The starting design was a 123-residue nanobody modelled against a nuclear transport factor 2 family protein from the Sinorhizobium/Ensifer group. Every structure and binding effect here was predicted by computation, and none was measured.

Target: MGTIDRAEIELPVQRQLEAYNARDIEAFMPWWADDCQYYAFPSTLLAGGAVEIRERHIERFKEPDLHGTVLTRIVVGNVVIDHETVARTFPEGKGEVDVVCIYEVENGKIAKAWFKISEQRHL

Starting nanobody: QVQLQESGGGLVQAGGSLRVSCAASGRTISRYIMAWFRQAPGKEREFLAAMNVKGRTKYGDSVRGRFTISRDYAKNSVDLQLDGLRPEDTAVYYCAAQLDLDGNFYVGLIEYWGQGTQVTVSS

This is the structural model for those sequences.
């Protein structure tokens, strides 16, 4: 019987977050499966596959203040759930949102992801 | 395929009021965050107000307390009431729309722009 190591499940999620915070698209992309499905929770597809995920994040990484901070992480089997605060750039200025990020990890990569985003806050 | 058309612009004396309207066609605005921007000659486009599907509003700092955004779902339109107008409010006023995925209005996700309506405030 195989045992799923928590550290192995967390690794792609943690590495993509570090790359996200560095706004480094080339360090970001290896952690996403080629066919990864990327959703707004519960079921709105935002990006289907790594090509679309790359395109989405090239635009996101132009934000100079972009930064996600994990407040709480839960790991259950092959699923990682992060509560993040994320600094973003809005038309009225810099702001912050809370995000529940749900990642399904397979073969060392994120195979599916869902994001539920709260109302914007100003800092 | 949403088409936005602004109306209600014109010449008004300082201290006066004006209401600009944005009529949408092609799709109902019931799923869209609706927003107003303005642009004076030689200036960057400036955020004024947005209203999400739940009716939550955000205002730019320069207009907070003077401008009020509202929707009319029956007319498929969004209005901006302009009160306490000043010569520096002279600009072309633009309506914009973005699909409401998380209640937040992101500049990078604006899908549709109107053609604009001129507001001129004389001293």
């Amino acid at each position: 019987m195989g045992t799923i190591d928590r550290a192995e499940i967390e690794l792609p999620v943690q590495r993509q977050l570090e790359a996200y915070n560095a706004r480094d698209i080339e360090a970001f992309m290896p952690w996403w499966a080629d066919d990864c499905q990327y959703y707004a929770f519960p079921s709105t597809l935002l990006a289907g596959g790594a090509v679309e995920i790359r395109e989405r994040h090239i635009e996101r990484f132009k934000e100079p203040d972009l930064h996600g901070t994990v407040l709480t992480r839960i790991v259950v089997g092959n699923v990682v759930i992060d509560h993040e605060t994320v600094a973003r750039t809005f038309p009225e200025g810099k702001g912050e949102v809370d995000v529940v990020c749900i990642y399904e990890v397979e073969n060392g990569k994120i195979a599916k992801a869902w994001f539920k985003i709260s109302e914007q806050r100003h800092l | 395929q949403v088409q936005l058309q602004e109306s209600g612009g014109g010449l008004v004396q300082a201290g006066g009021s004006l209401r600009v309207s944005c009529a949408a066609s092609g799709r109902t605005i019931s799923r869209y965050i609706m927003a107003w921007f303005r642009q004076a000659p030689g200036k960057e486009r400036e955020f004024l107000a947005a209203m999400n599907v739940k009716g939550r509003t955000k205002y730019g700092d320069s207009v907070r307390g003077r401008f009020t955004i509202s929707r009319d779902y029956a007319k498929n339109s969004v209005d901006l009431q302009l009160d306490g107008l000043r010569p520096e409010d002279t600009a072309v006023y633009y309506c914009a729309a973005q699909l409401d995925l998380d209640g937040n209005f992101y500049v990078g996700l604006i899908e549709y722009w109107g053609q604009g309506t001129q507001v001129t405030v004389s001293s």

Numbering runs sequentially along each chain, without an antibody scheme. The nanobody sat mainly on its CDR3, where L101 lay against target L46, D102 against target I117, and N104 through V107 around target R88, F90, P91 and Q120. Framework F47 met target P91 and E92, and the binder's R56, in CDR2, formed a salt bridge with target E119. Each candidate carried one or more binder mutations and was compared with the reference, the best design up to that point.

The first candidate, F105->G, decreased predicted affinity. The CDR3 phenylalanine had rested on P91 in a target loop, and with glycine the complex could not be modelled reliably. Losing that nonpolar cover and loosening the backbone may both have contributed.

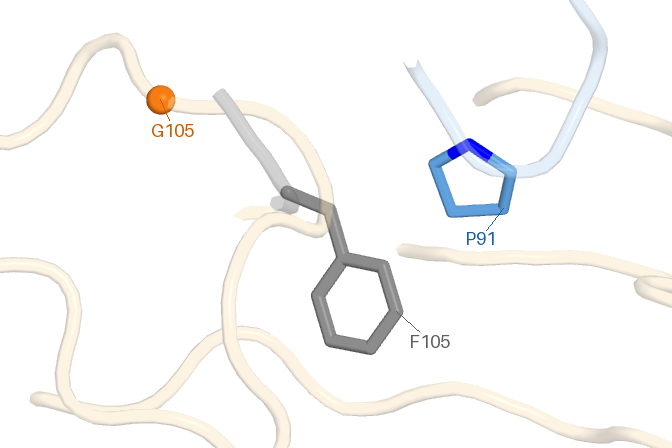
F105->G laid onto the reference pose near target P91, with the old side chain gray, the new residue orange and the target blue. Only one of the repeated predictions is pictured each time, with dashes for its possible hydrogen bonds; the description keeps to bonds found in a majority of the models.

Y106->G underperformed the starting design in silico. This CDR3 tyrosine had lain against R88 and F90 on a target strand, and the variant had no dependable pose. Glycine probably left nothing to cover the phenyl ring or the arginine's aliphatic stem.

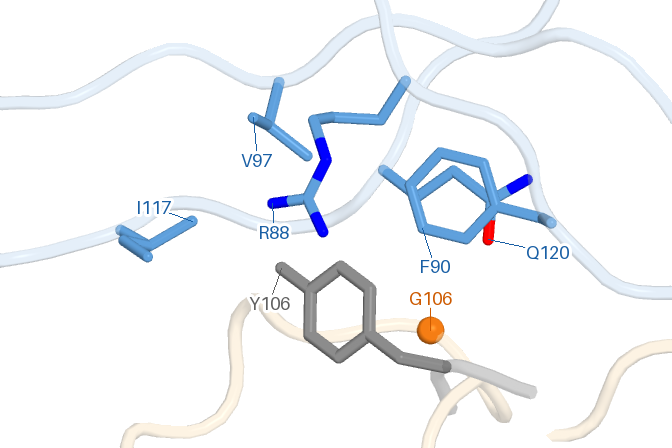
Y106->G laid onto the reference pose, with target R88, F90, V97 and I117.

With N104->D, predicted affinity decreased and the binding mode became uncertain. The asparagine had touched target F90 and Q120 and hydrogen-bonded to the backbone of target S118 and Q120. Aspartate has a similar shape but lacks the amide donor and brings a charge near target E119, either of which could explain the result.

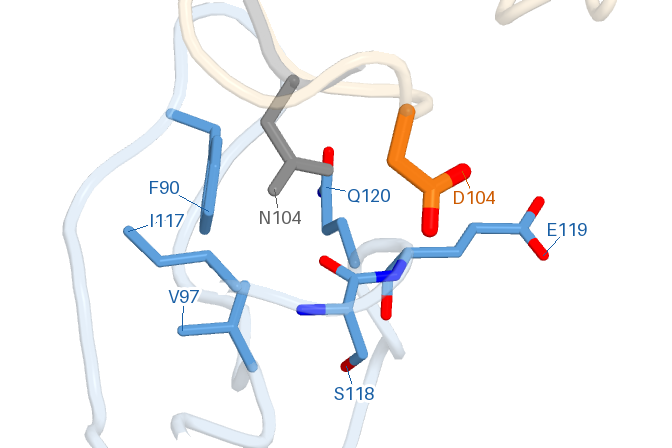
N104->D laid onto the reference pose, beside target F90 and S118 through Q120.

F105->W underperformed in silico. Tryptophan kept an aromatic ring available for target P91, yet no convincing complex emerged. The larger indole may have been hard to fit where phenylalanine had sat.

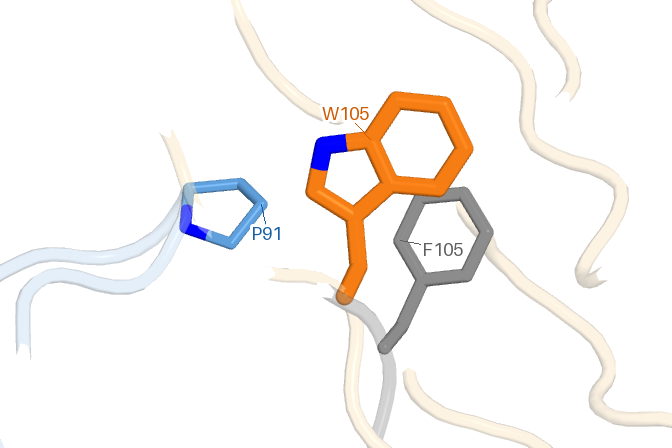
F105->W next to target P91.

The mutation D102->V lowered predicted affinity. The CDR3 aspartate had leaned on target I117, which looked like a natural partner for valine, but the variant's placement was unresolved. The contacts did not explain this; a branched side chain may have disturbed the loop.

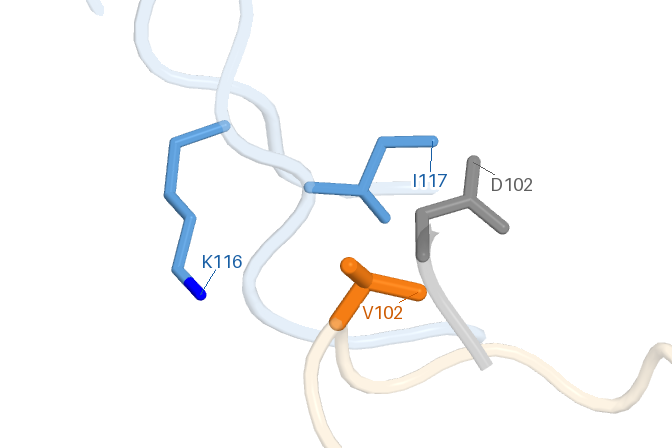
D102->V with target K116 and I117.

Q98->L, L101->I and N104->T, combined in CDR3, underperformed the reference in silico. Binder Q98 had made no consistent contact, L101 had met target L46, and N104 had bonded to the target backbone. The shorter threonine might have missed those bonds, but without a reliable pose or separate variants, no single mutation could be blamed.

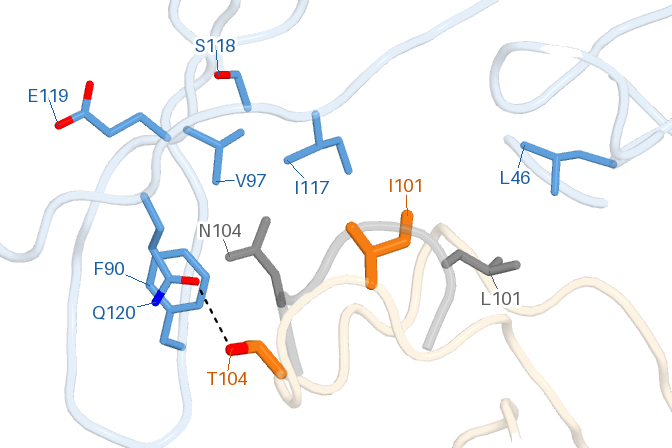
N104->T and L101->I among target L46, F90 and I117 through Q120.

For F105->M, predicted affinity decreased, and the starting design remained the reference. The phenylalanine's contact with target P91 gave way to an ill-defined complex. Methionine is nonpolar too, but its flexible, unbranched chain may have offered the proline a less definite surface.

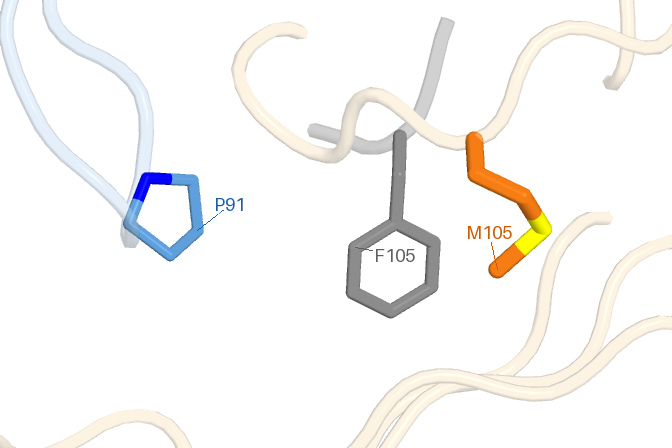
F105->M beside target P91.

K54->R, F105->L and V107->L together outperformed the starting design in silico and became the reference. In CDR2, K54 had lacked a stable partner, whereas arginine reached target E119 and formed a salt bridge. Both leucines kept the contact with target P91, and the binder's R56 gained a hydrogen bond to the backbone of target Q120. The credit could not be divided, but position 105 evidently did not need an aromatic ring in this setting.

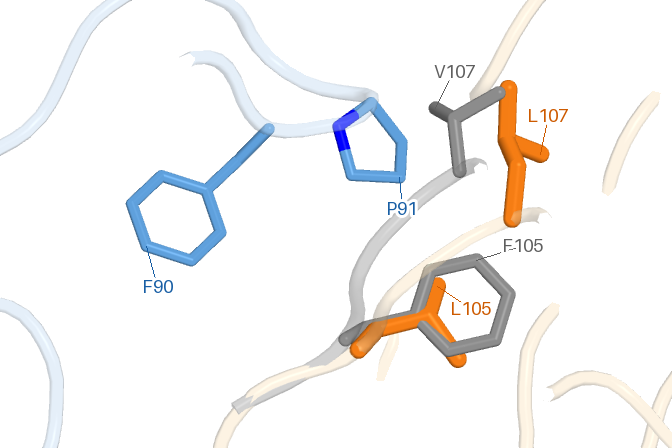
F105->L and V107->L against target F90 and P91.

N52->S, L101->Y and N104->L sharply decreased predicted affinity. In the reference, binder N52 had hydrogen-bonded to target E119, L101 had grazed target T44 and L46, and N104 had held its bonds to the target backbone. The candidate had no trustworthy pose. Leucine cannot make those side-chain bonds and serine has less reach than asparagine, so lost polar anchoring was a plausible cause.

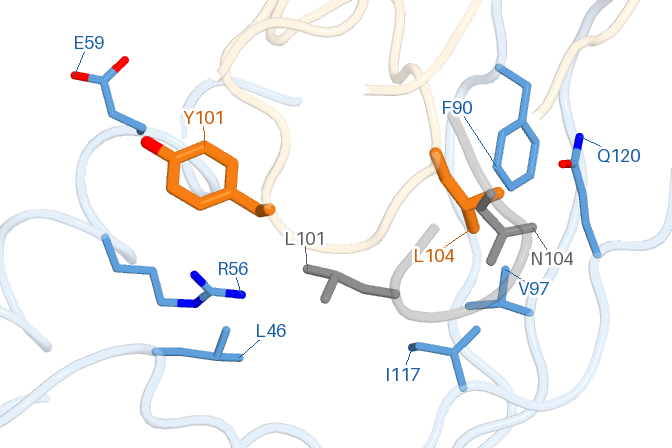
N104->L and L101->Y with target L46, R56, E59, F90 and Q120.

The candidate with R54->Q, Y59->L and Y106->R underperformed by a wide margin in silico. It gave up the charge that paired binder R54 with target E119, the tyrosine at 59 that brushed target E92, and the ring that lay on target F90. Its placement was uncertain. An arginine at 106 might also have been repelled by target R60 and R88, though that mutation was not isolated.

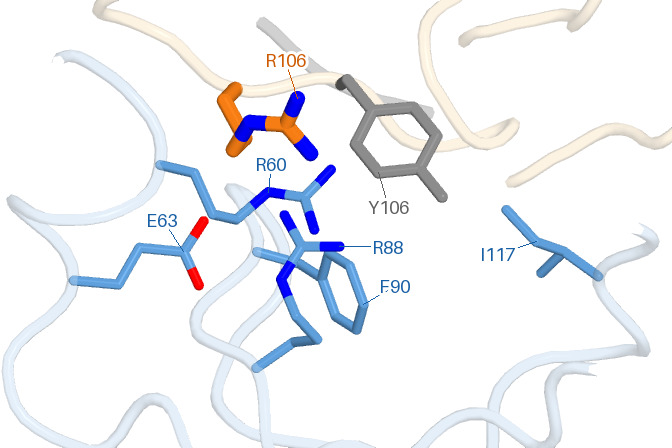
Y106->R near target R60, E63, R88, F90 and I117.

After R56->L, Y106->N and L107->I, predicted affinity decreased steeply and no clear pose remained. The binder's R56 had supplied a salt bridge to target E119 and a bond to the backbone of target Q120, neither possible for leucine. Asparagine offered target F90 much less surface than tyrosine, while isoleucine changed the shape presented to target P91. Any of these could have mattered.

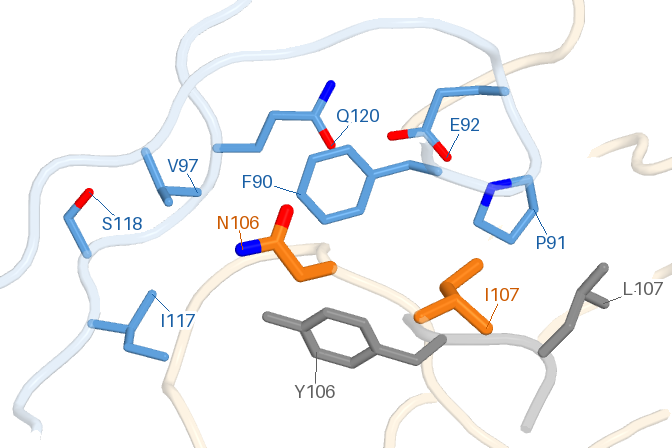
Y106->N and L107->I laid onto the reference pose, with target F90, P91, V97 and I117.

K58->Y increased predicted affinity and was carried forward. The CDR2 lysine had only skimmed target E92 and Q120 through H122, whereas tyrosine settled against E92 and Q120. The binder's R56 lost its close packing with target E119, but a broad, rigid ring apparently suited this edge better than a mobile charged chain.

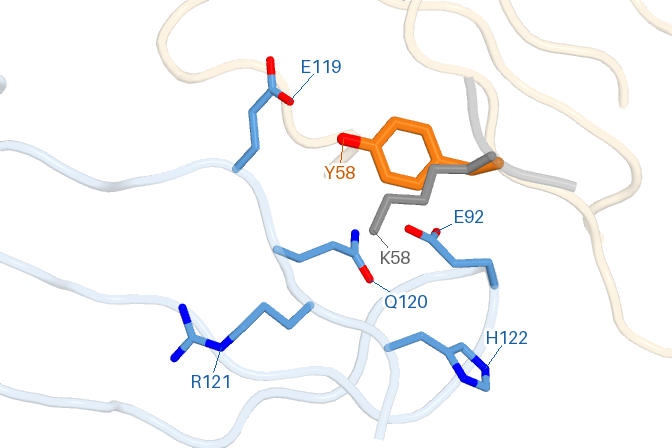
K58->Y with target E92 and E119 through H122.

L109->D produced a large increase in predicted affinity and became the reference. The CDR3 leucine had no lasting target contact, while aspartate formed salt bridges with the target's R56 and R60, on a helix, and R88, on a strand. The pose shifted, bringing binder L101 onto target A40 and L46 and binder Y106 onto target V97. Binder F47 left target E92, and binder N52 and R54 lost their polar links to target E119. Pairing with the arginine cluster seemed to outweigh both those losses and the nearby like charge of target E63.

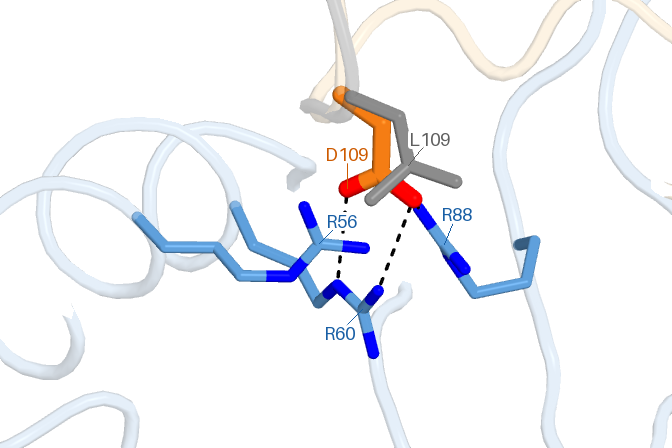
L109->D with target R56, R60 and R88, the old binder laid onto the new pose.

D102->E underperformed that reference in silico and was not kept. Glutamate retained the contact with target I117 and also reached target E119. The extra methylene may have brought the two negative charges too close, so the added contact was not necessarily helpful.

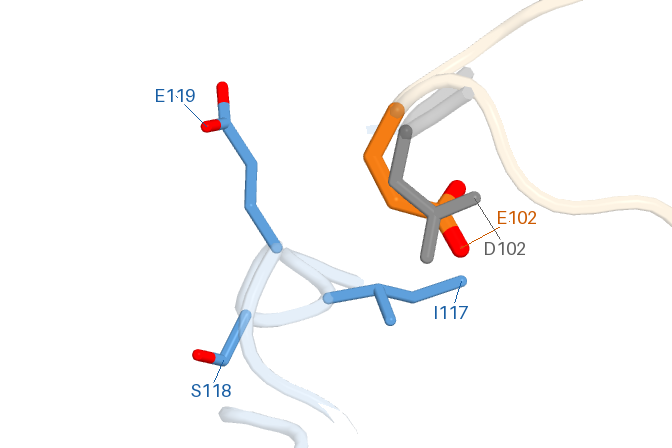
D102->E alongside target I117, S118 and E119.

With Y58->N, L101->W and D109->W, predicted affinity decreased greatly. Binder N58 lay against target E92, which the tyrosine had by then only grazed, but W101 lost the hold on target A40 and L46. Binder W109 leaned on the target's R56 without replacing the salt bridges. The pose moved, restoring some earlier contacts, including binder N52 to target E119, while binder Y106 left target V97 and L107 lost its backbone hydrogen bond with target T89. Removing the acid was a likely contributor, although the mutations were not separated.

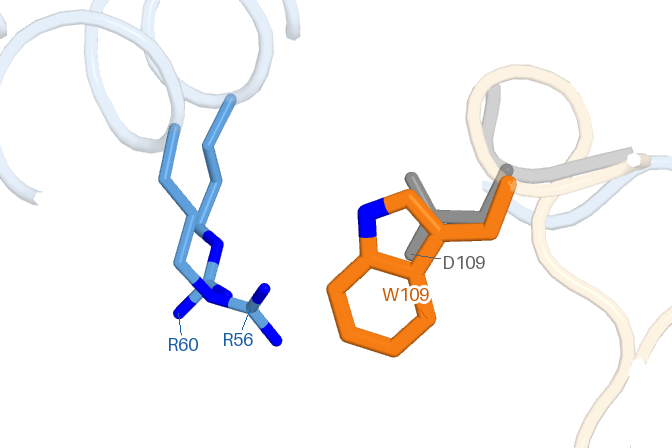
D109->W with target R56 and R60, the old binder laid onto the new pose.

The best design overall carried K54->R, K58->Y, F105->L, V107->L and L109->D. It far outperformed the start in silico, and its interface was predicted with confidence.

Final nanobody: QVQLQESGGGLVQAGGSLRVSCAASGRTISRYIMAWFRQAPGKEREFLAAMNVRGRTYYGDSVRGRFTISRDYAKNSVDLQLDGLRPEDTAVYYCAAQLDLDGNLYLGDIEYWGQGTQVTVSS

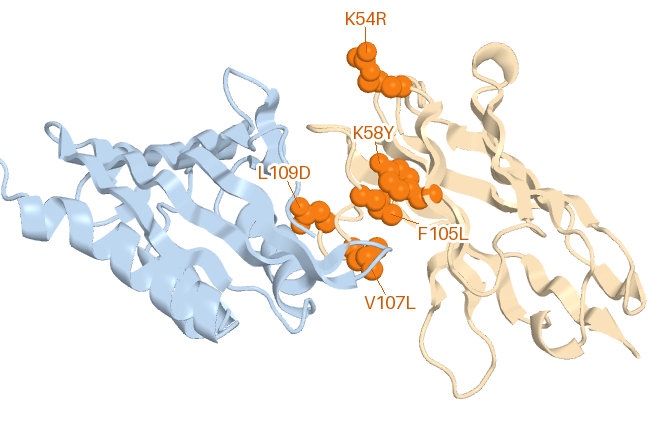
The whole final complex, with the target pale blue, the binder pale orange and the side chains that differ from the start as orange spheres.

The predictions favored an interface carried by CDR3, with an aspartate at binder 109 facing the target's R56, R60 and R88. Beside it, they favored nonpolar cover: tyrosine at binder 106 over target R88, F90, V97 and I117, and leucines at binder 105 and 107 around target P91, supported by framework F47. The backbone took part as well, with binder L107 bonding to target T89 and binder G108 to target R60 and E63. Leucine at binder 101, aspartate at 102 and asparagine at 104 held up against every replacement tried, though those at 101 came only in combinations. Tyrosine at binder 58 helped when introduced, but CDR2 was peripheral in the final pose.

The predictions argued against glycine at binder 105 or 106, tryptophan or methionine at 105, valine at 102, and acids placed closer to target E119. Overall, they favored a binder that answered the arginine cluster with a negative charge while keeping well-fitted nonpolar side chains on target F90 and P91.